Side-chain substitutions in a minibinder for CcmA

An exposed β-strand poses a two-part chemical problem: its backbone needs hydrogen-bond partners in the correct register, and its side chains need a complementary surface to cover them. Here that problem was set by CcmA, a bacterial integral membrane protein involved in cell shape determination. Every structure and outcome below came from modelling, and none was checked by experiment.

Target sequence: MGKDDFNAFLGKGTHYEGKLVFQGTVRLDGSFNGEIDSQGTLVVGQDAEVKGNISVEQLMVSGKIEGEVKVANRAVFYKGAQFLGNLETSVLVVEEGAKIHGQVSMKTGGKIESPETM

Starting binder sequence: NFVRIDLRVRIGEARFLMEIRAEGDRLASRGEQLNDVDDPEARRRFEAIFEENKARALRAARQ

Folding the sequences together gives this model.
Amino acid sequence: MGKDDFNAFLGKGTHYEGKLVFQGTVRLDGSFNGEIDSQGTLVVGQDAEVKGNISVEQLMVSGKIEGEVKVANRAVFYKGAQFLGNLETSVLVVEEGAKIHGQVSMKTGGKIESPETM
Amino acid sequence: NFVRIDLRVRIGEARFLMEIRAEGDRLASRGEQLNDVDDPEARRRFEAIFEENKARALRAARQ
Repeated sequence: MGKDDFNAFLGKGTHYEGKLVFQGTVRLDGSFNGEIDSQGTLVVGQDAEVKGNISVEQLMVSGKIEGEVKVANRAVFYKGAQFLGNLETSVLVVEEGAKIHGQVSMKTGGKIESPETM
Repeated sequence: NFVRIDLRVRIGEARFLMEIRAEGDRLASRGEQLNDVDDPEARRRFEAIFEENKARALRAARQ
């Protein structure tokens, strides 16, 4: 999986503020404050800190997110990931060691169960 | 296909504008420093980010 698979790559050591609208996959390794809107995939790297409103189809998180996040399909929080805020998704995968604080709402499947712990 | 990036980019105290719009075969972009901070390393890093993401956006839009 190389860098050529990403339609944008926002690297470390940099602060980004504004709006991203994209198709395909974007990788974010820096800090970001603003809005992200896509029918594709957002990958939040281990050193990334993201704040704001996120609306994507798929989300893969190793870093930190704070804010309002809507994931149309699948959200995955890997080891070390941290989330604070409101999350809405159809499928949620939380690896051991990820920390999720706030509210989680499940869009489909009828019954809402909370697989993650504090 | 479509990519729109409208970002302010901060490296140290230097602040930059990065606008990239790619749709089909068209690419429009604007990258510039927004303040008077003289930081050559920050400018070099911004230029790298800007050029890399222009290339990626064009490739994605041609999908």

The 63-residue binder paired its first strand with the target's backbone at His15, Glu17, Lys19 and Val21, while its helix lay against the target's N-terminal segment. All substitutions were made in the binder, and each variant was compared with the parent sequence, the best design up to that point.

Variant 1. I11M and A57L changed Ile11, which rested on the target's Thr14, and Ala57, which grazed the target's Asn7. Computed binding went down. The complex could not be modelled with confidence, so the new contacts were unknown, and neither substitution could be singled out.

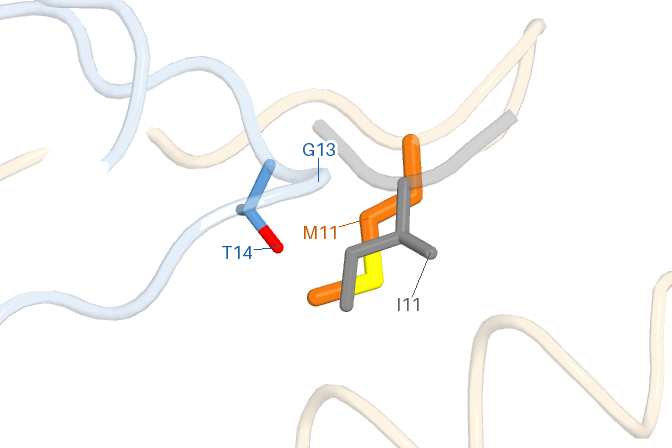
I11M beside target Gly13 and Thr14, with the old side chain in gray, the new one in orange and the target's residues in blue. Dashes in these pictures mark polar contacts in a single prediction; the text goes by what most predictions agree on, which may be fewer bonds.

Variant 2. R8Y replaced Arg8, whose backbone was hydrogen-bonded to that of the target's Glu17. The substitution was predicted to be neutral and was not kept. Tyrosine made the same bond, which suggested that this position contributed mainly through its backbone.

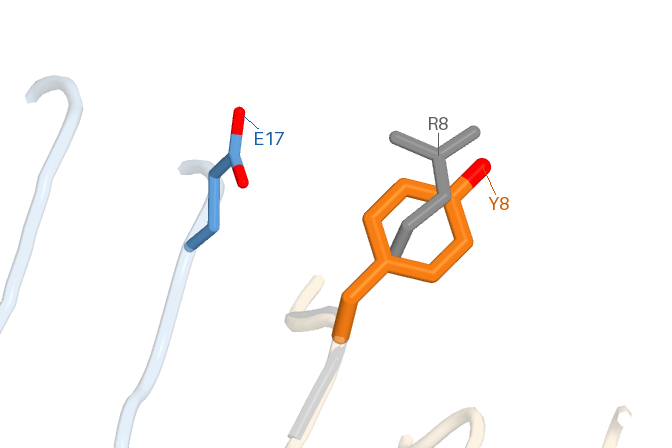
R8Y with target Glu17.

Variant 3. V9N and R10N altered neighboring strand residues: Val9 lay against the target's Tyr16, and Arg10 both packed and paired backbones with the target's His15. The variant scored far below the parent sequence. No reliable binding mode emerged. Asparagine is polar and a poor strand former, so either substitution could have disturbed the pairing.

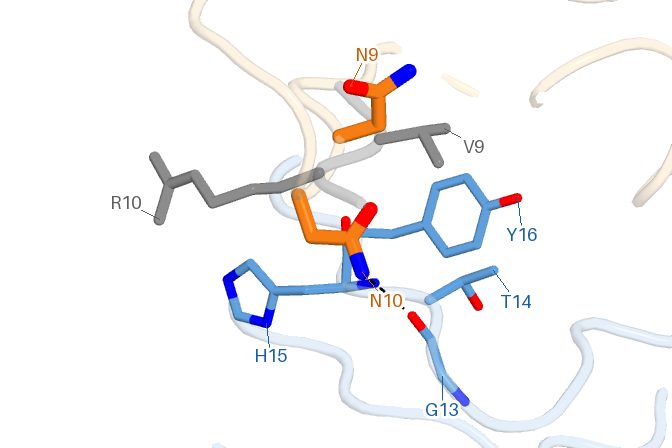
V9N and R10N with target Gly13, Thr14, His15 and Tyr16.

Variant 4. R59H changed Arg59, a helix residue that only brushed the target's Asp4. Computed binding held level, and arginine was retained. Histidine was equally peripheral, so a full positive charge near this aspartate appeared to matter little.

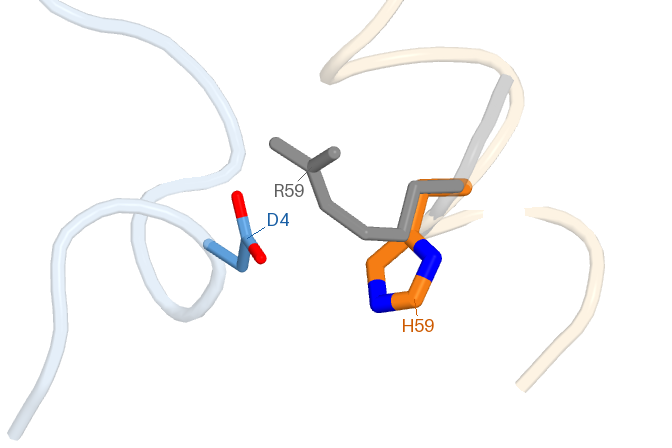
R59H with target Asp4.

Variant 5. R8Y was combined with N53Y. Arg8 paired with the target's Glu17, while Asn53 sat against the target's Ala8 and hydrogen-bonded to the backbone of its Phe9. The pair was predicted to weaken binding, and the binder's placement became uncertain. Because R8Y alone had been neutral, N53Y was the likelier cause, perhaps because a bulky ring could not take over a short amide's role.

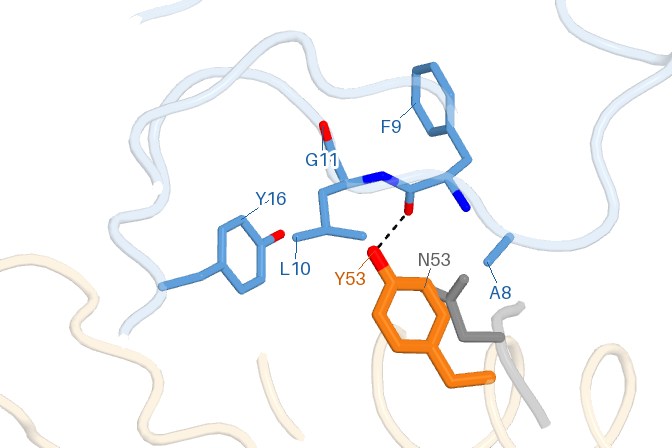
N53Y with target Ala8, Phe9, Leu10, Gly11 and Tyr16.

Variant 6. N53Q lengthened Asn53, the binder's contact with target Ala8 and the Phe9 backbone, by one methylene. It was inferior by the score and gave no dependable model of the complex. Since the amide was preserved, the reach of the side chain probably mattered.

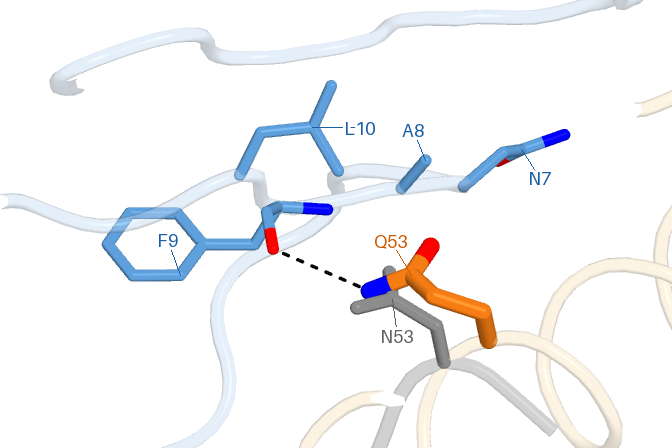
N53Q with target Asn7, Ala8, Phe9 and Leu10.

Variant 7. I5R put arginine in place of Ile5, which lay against the target's Leu20. The substitution was predicted to be deleterious. The new contacts could not be assigned reliably, but burying a charge against leucine would be expected to cost hydration with little return.

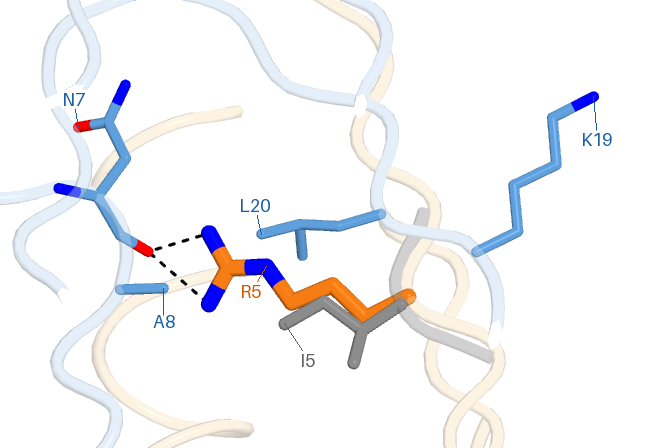
I5R with target Asn7, Ala8, Lys19 and Leu20.

Variant 8. L7K and R10H changed Leu7, nestled among the target's Leu10, Tyr16, Gly18, Leu20 and Phe32, and Arg10, the partner of target His15. Computed binding fell sharply, and no trustworthy arrangement was found. A lysine in that nonpolar patch was a plausible cause, although its effect was not separated from the histidine's.

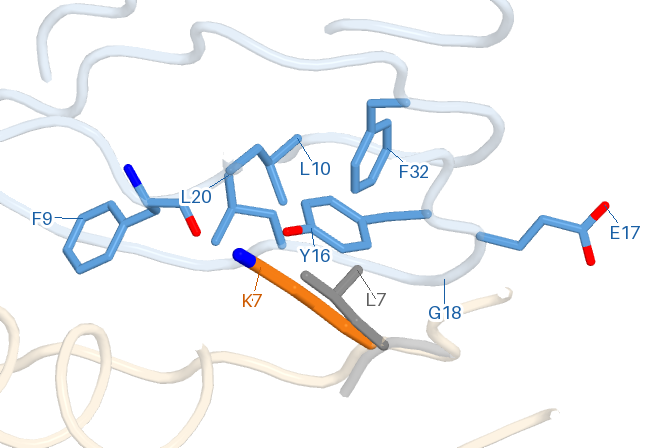
L7K with target Leu10, Tyr16, Gly18, Leu20 and Phe32.

Variant 9. A28V enlarged Ala28, in the binder's third strand, which had no stable contact with the target. The variant scored far above the parent sequence and replaced it. Val28 also made no lasting contact, but the binder's Phe2 gained a backbone hydrogen bond with target Gln23. Valine favors strands and may have steadied the binder's sheet, helping it pair along a greater length.

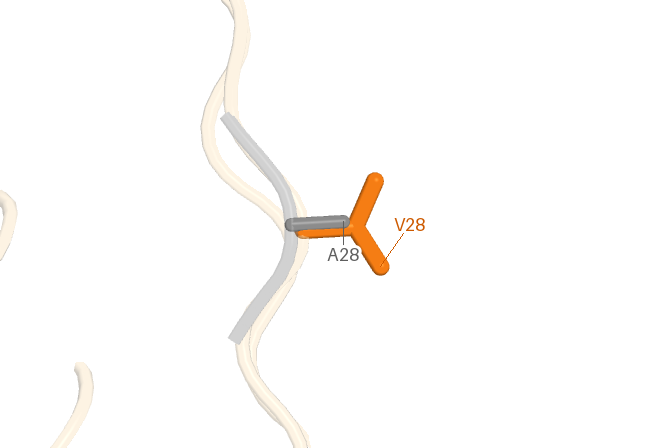
A28V, with no target residue close enough to be drawn.

Variant 10. I5L exchanged Ile5, the contact with target Leu20, for its isomer. This was predicted to strengthen binding and was carried forward. Leu5 reached the target's Ala8 as well as Leu20, although the binder's Leu7 lost its packing on target Tyr16 and Phe32. Taken with the arginine result, this suggested a nonpolar site that leucine's more distant branch point fitted better.

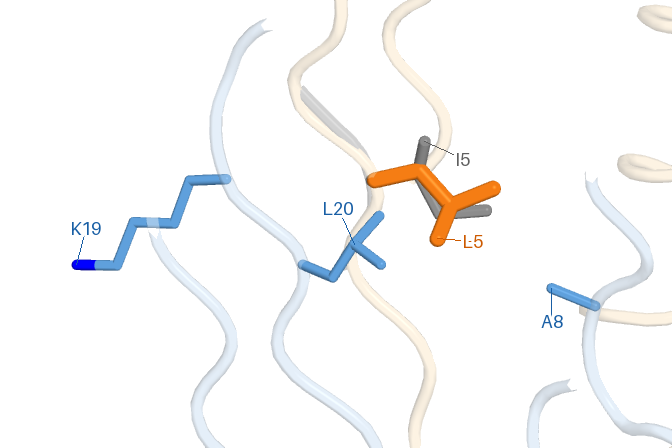
I5L with target Ala8, Lys19 and Leu20.

Variant 11. F2L replaced Phe2, which now covered the target's Val21, Phe22 and Gln23 and hydrogen-bonded to Gln23 through its backbone. The substitution was predicted to be strongly deleterious. Leucine merely skimmed those three residues, and the binder's Ile11 and Arg45 lost their contacts with target Thr14 and Lys12. The broad aromatic ring may have anchored this end of the strand.

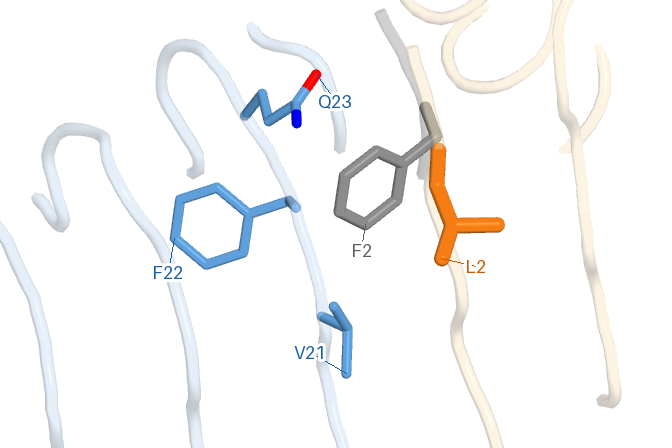
F2L with target Val21, Phe22 and Gln23.

Variant 12. E19V and E47L replaced Glu19 in the binder's second strand and Glu47 in its helix, neither of which steadily touched the target. The variant was superior by the score and became the parent sequence. The new residues also lacked stable target contacts, leaving the gain unexplained by the interface. Valine suits strands and leucine suits helices, so the fold may have benefited, but neither was tested alone.

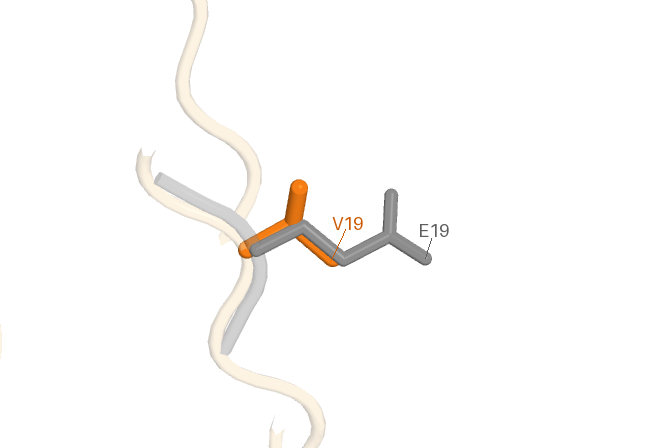
E19V, with no target residue near enough to be shown.

Variant 13. N53Q was made on the current parent sequence, where Asn53 still touched target Ala8 and bonded to the Phe9 backbone. Computed binding dropped steeply. Glutamine kept the hydrogen bond but lost the packing on Ala8, and the binder's Ile11 lost its contact with target Thr14. As the earlier glutamine and tyrosine variants had hinted, this site seemed to need a compact side chain.

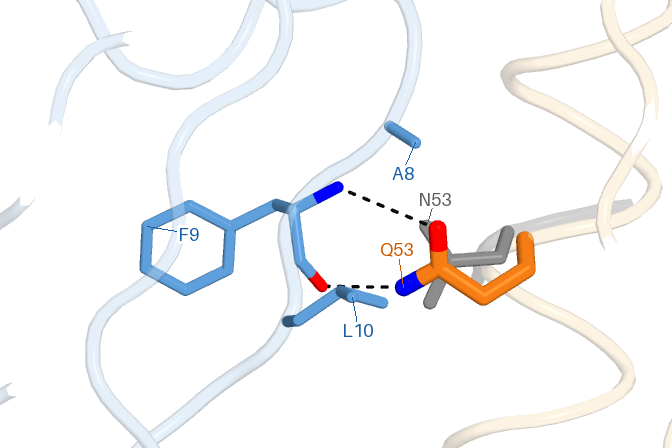
N53Q with target Ala8, Phe9 and Leu10.

Variant 14. V3Q changed Val3, which made only glancing contact with the target's Asn7, Val21 and Phe22. It scored about level with the parent sequence and was not adopted. Gln3 packed against Asn7 and Phe22 and hydrogen-bonded to the Asn7 backbone. However, the binder's Phe2 lost its packing on target Phe22 and its backbone pairing with target Gln23, Leu5 left target Ala8, and Arg4 approached the like-charged target Lys19. The gains and losses apparently cancelled.

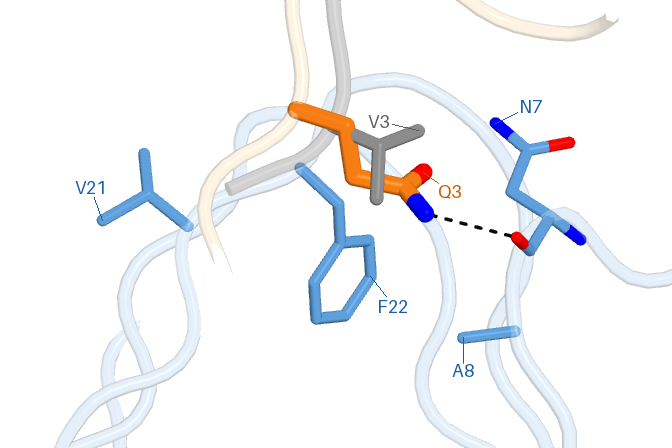
V3Q with target Asn7, Ala8, Val21 and Phe22.

Variant 15. R10K replaced Arg10, which lay against target His15 and paired with its backbone. The prediction was neutral, so arginine stayed. Lysine kept the backbone bond without the packing, implying that the packing contributed little.

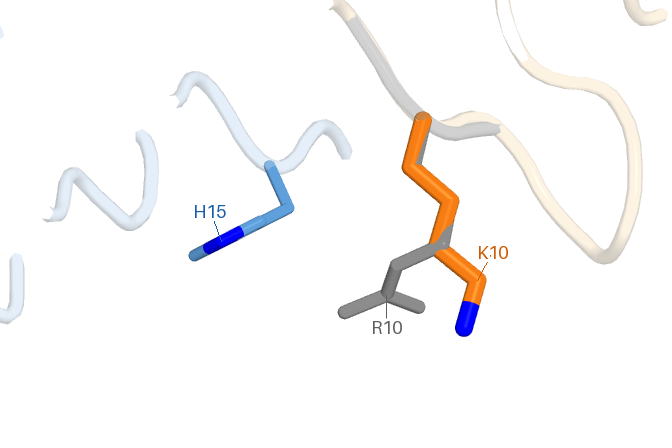
R10K with target His15.

Variant 16. R4Y and R10K changed Arg4 and Arg10, which packed and paired backbones with the target's Val21 and His15, respectively. Together they were predicted to weaken binding. Tyr4 kept both Val21 contacts and Lys10 kept only its backbone bond, while the binder's Arg45 lost its hydrogen bond to target Lys12. With R10K neutral alone, suspicion fell on R4Y, though its local contacts did not show why.

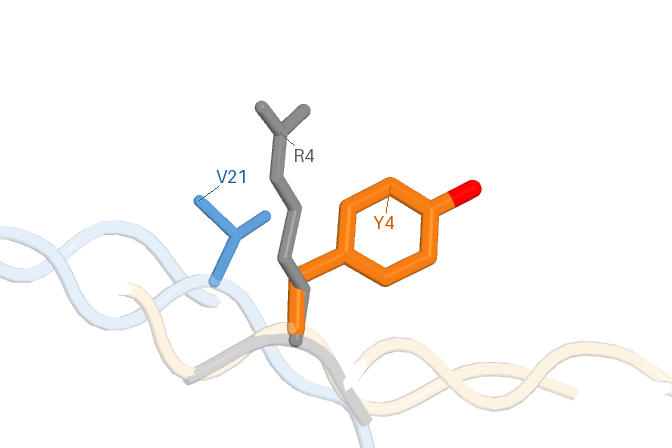
R4Y with target Val21.

Variant 17. A57L enlarged Ala57, the helix residue at the fringe of target Asn7. The variant was markedly inferior by the score. Leucine only grazed the target's Asn7 and Ala8. Elsewhere, the binder's Val3 gained packing on target Phe22, and Leu7 on target Tyr16 and Phe32, but Phe2 lost its packing on Phe22 and Gln23 and one hydrogen bond to Gln23. The extra bulk may have shifted the binder at Phe2's expense, and could also have contributed to the result of variant 1.

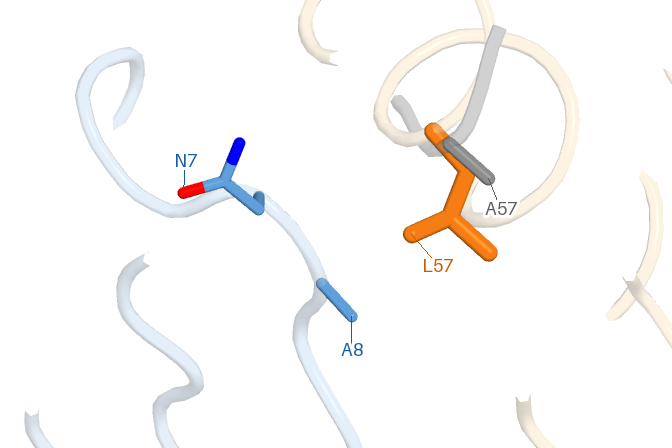
A57L with target Asn7 and Ala8.

Variant 18. F2G and R4S shortened Phe2, which spanned target Val21 to Gln23, and Arg4, which packed and paired with Val21. Computed binding went down substantially. Gly2 scarcely reached the target and Ser4 kept only its backbone bond, although the binder's Leu7 regained contact with target Phe32. Both substitutions removed cover from Val21, and their shares of the loss could not be separated.

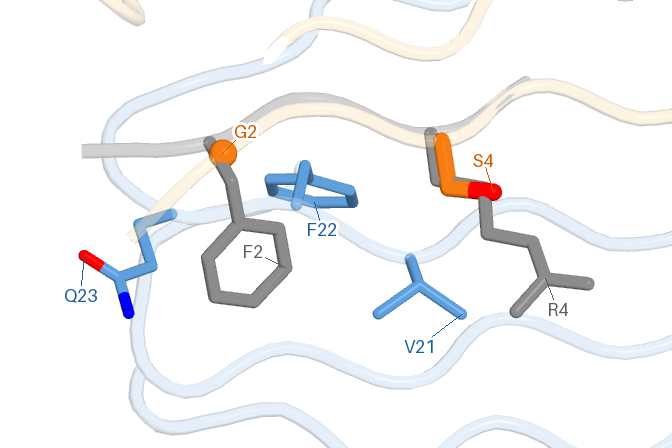
F2G and R4S with target Val21, Phe22 and Gln23.

Variant 19. F2I put a β-branched residue in place of Phe2, the ring lying across target Val21, Phe22 and Gln23. It scored far below the parent sequence. Isoleucine preserved the hydrogen bonds to Gln23 but none of the packing. Alongside the leucine and glycine variants, this suggested that neither backbone pairing nor hydrophobicity could make up for the ring's surface.

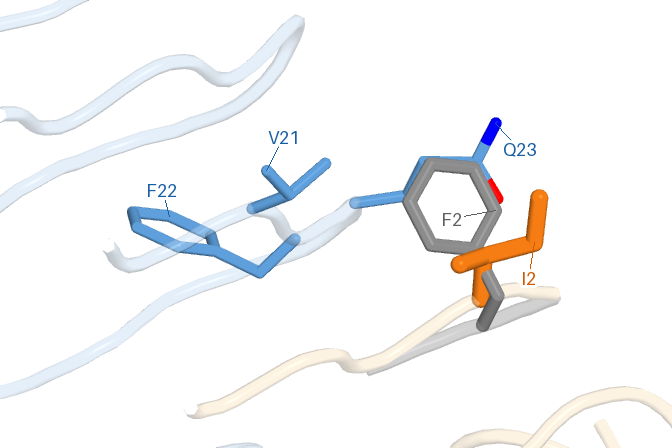
F2I with target Val21, Phe22 and Gln23.

The best design was variant 12, carrying I5L, E19V, A28V and E47L. It scored far above the starting binder, and its interface was modelled with confidence.

Final binder sequence: NFVRLDLRVRIGEARFLMVIRAEGDRLVSRGEQLNDVDDPEARRRFLAIFEENKARALRAARQ

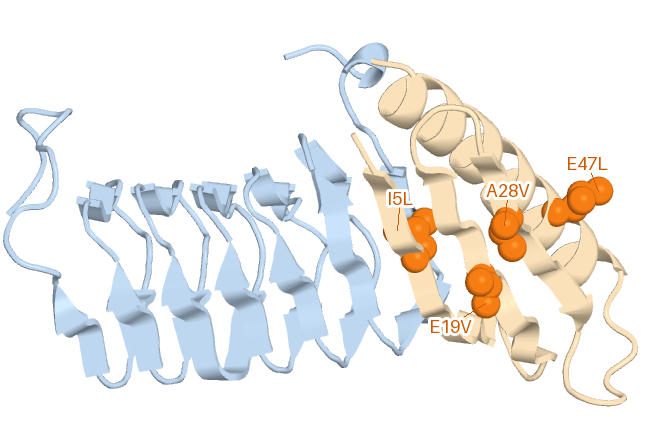
The whole final complex, with the target in pale blue, the binder in pale orange and the side chains that differ from the start as orange spheres.

For this target, the predictions favored an edge strand whose positions 2, 4, 6, 8 and 10 paired with the backbone of target Gln23, Val21, Lys19, Glu17 and His15. They favored phenylalanine at position 2 and leucine at position 5, against target Ala8 and Leu20. The best design also kept nonpolar residues at 7, 9 and 11 and arginine at 4, although these were tested only in pairs. Position 8 tolerated tyrosine, and position 10 lysine.

On the helix, the predictions favored a short amide at 53, bonded to the target's Phe9 backbone, and a small residue at 57. The binder's Arg45 and Arg56 also bonded to target backbone but were never varied. Away from the interface, Val28 and the pair Val19 and Leu47 were favored, possibly for supporting the fold. The changes to avoid, by these predictions, were losing the ring at 2, placing charged or polar groups on the strand's nonpolar face at 5, 7 or 9, and adding bulk at 53 or 57.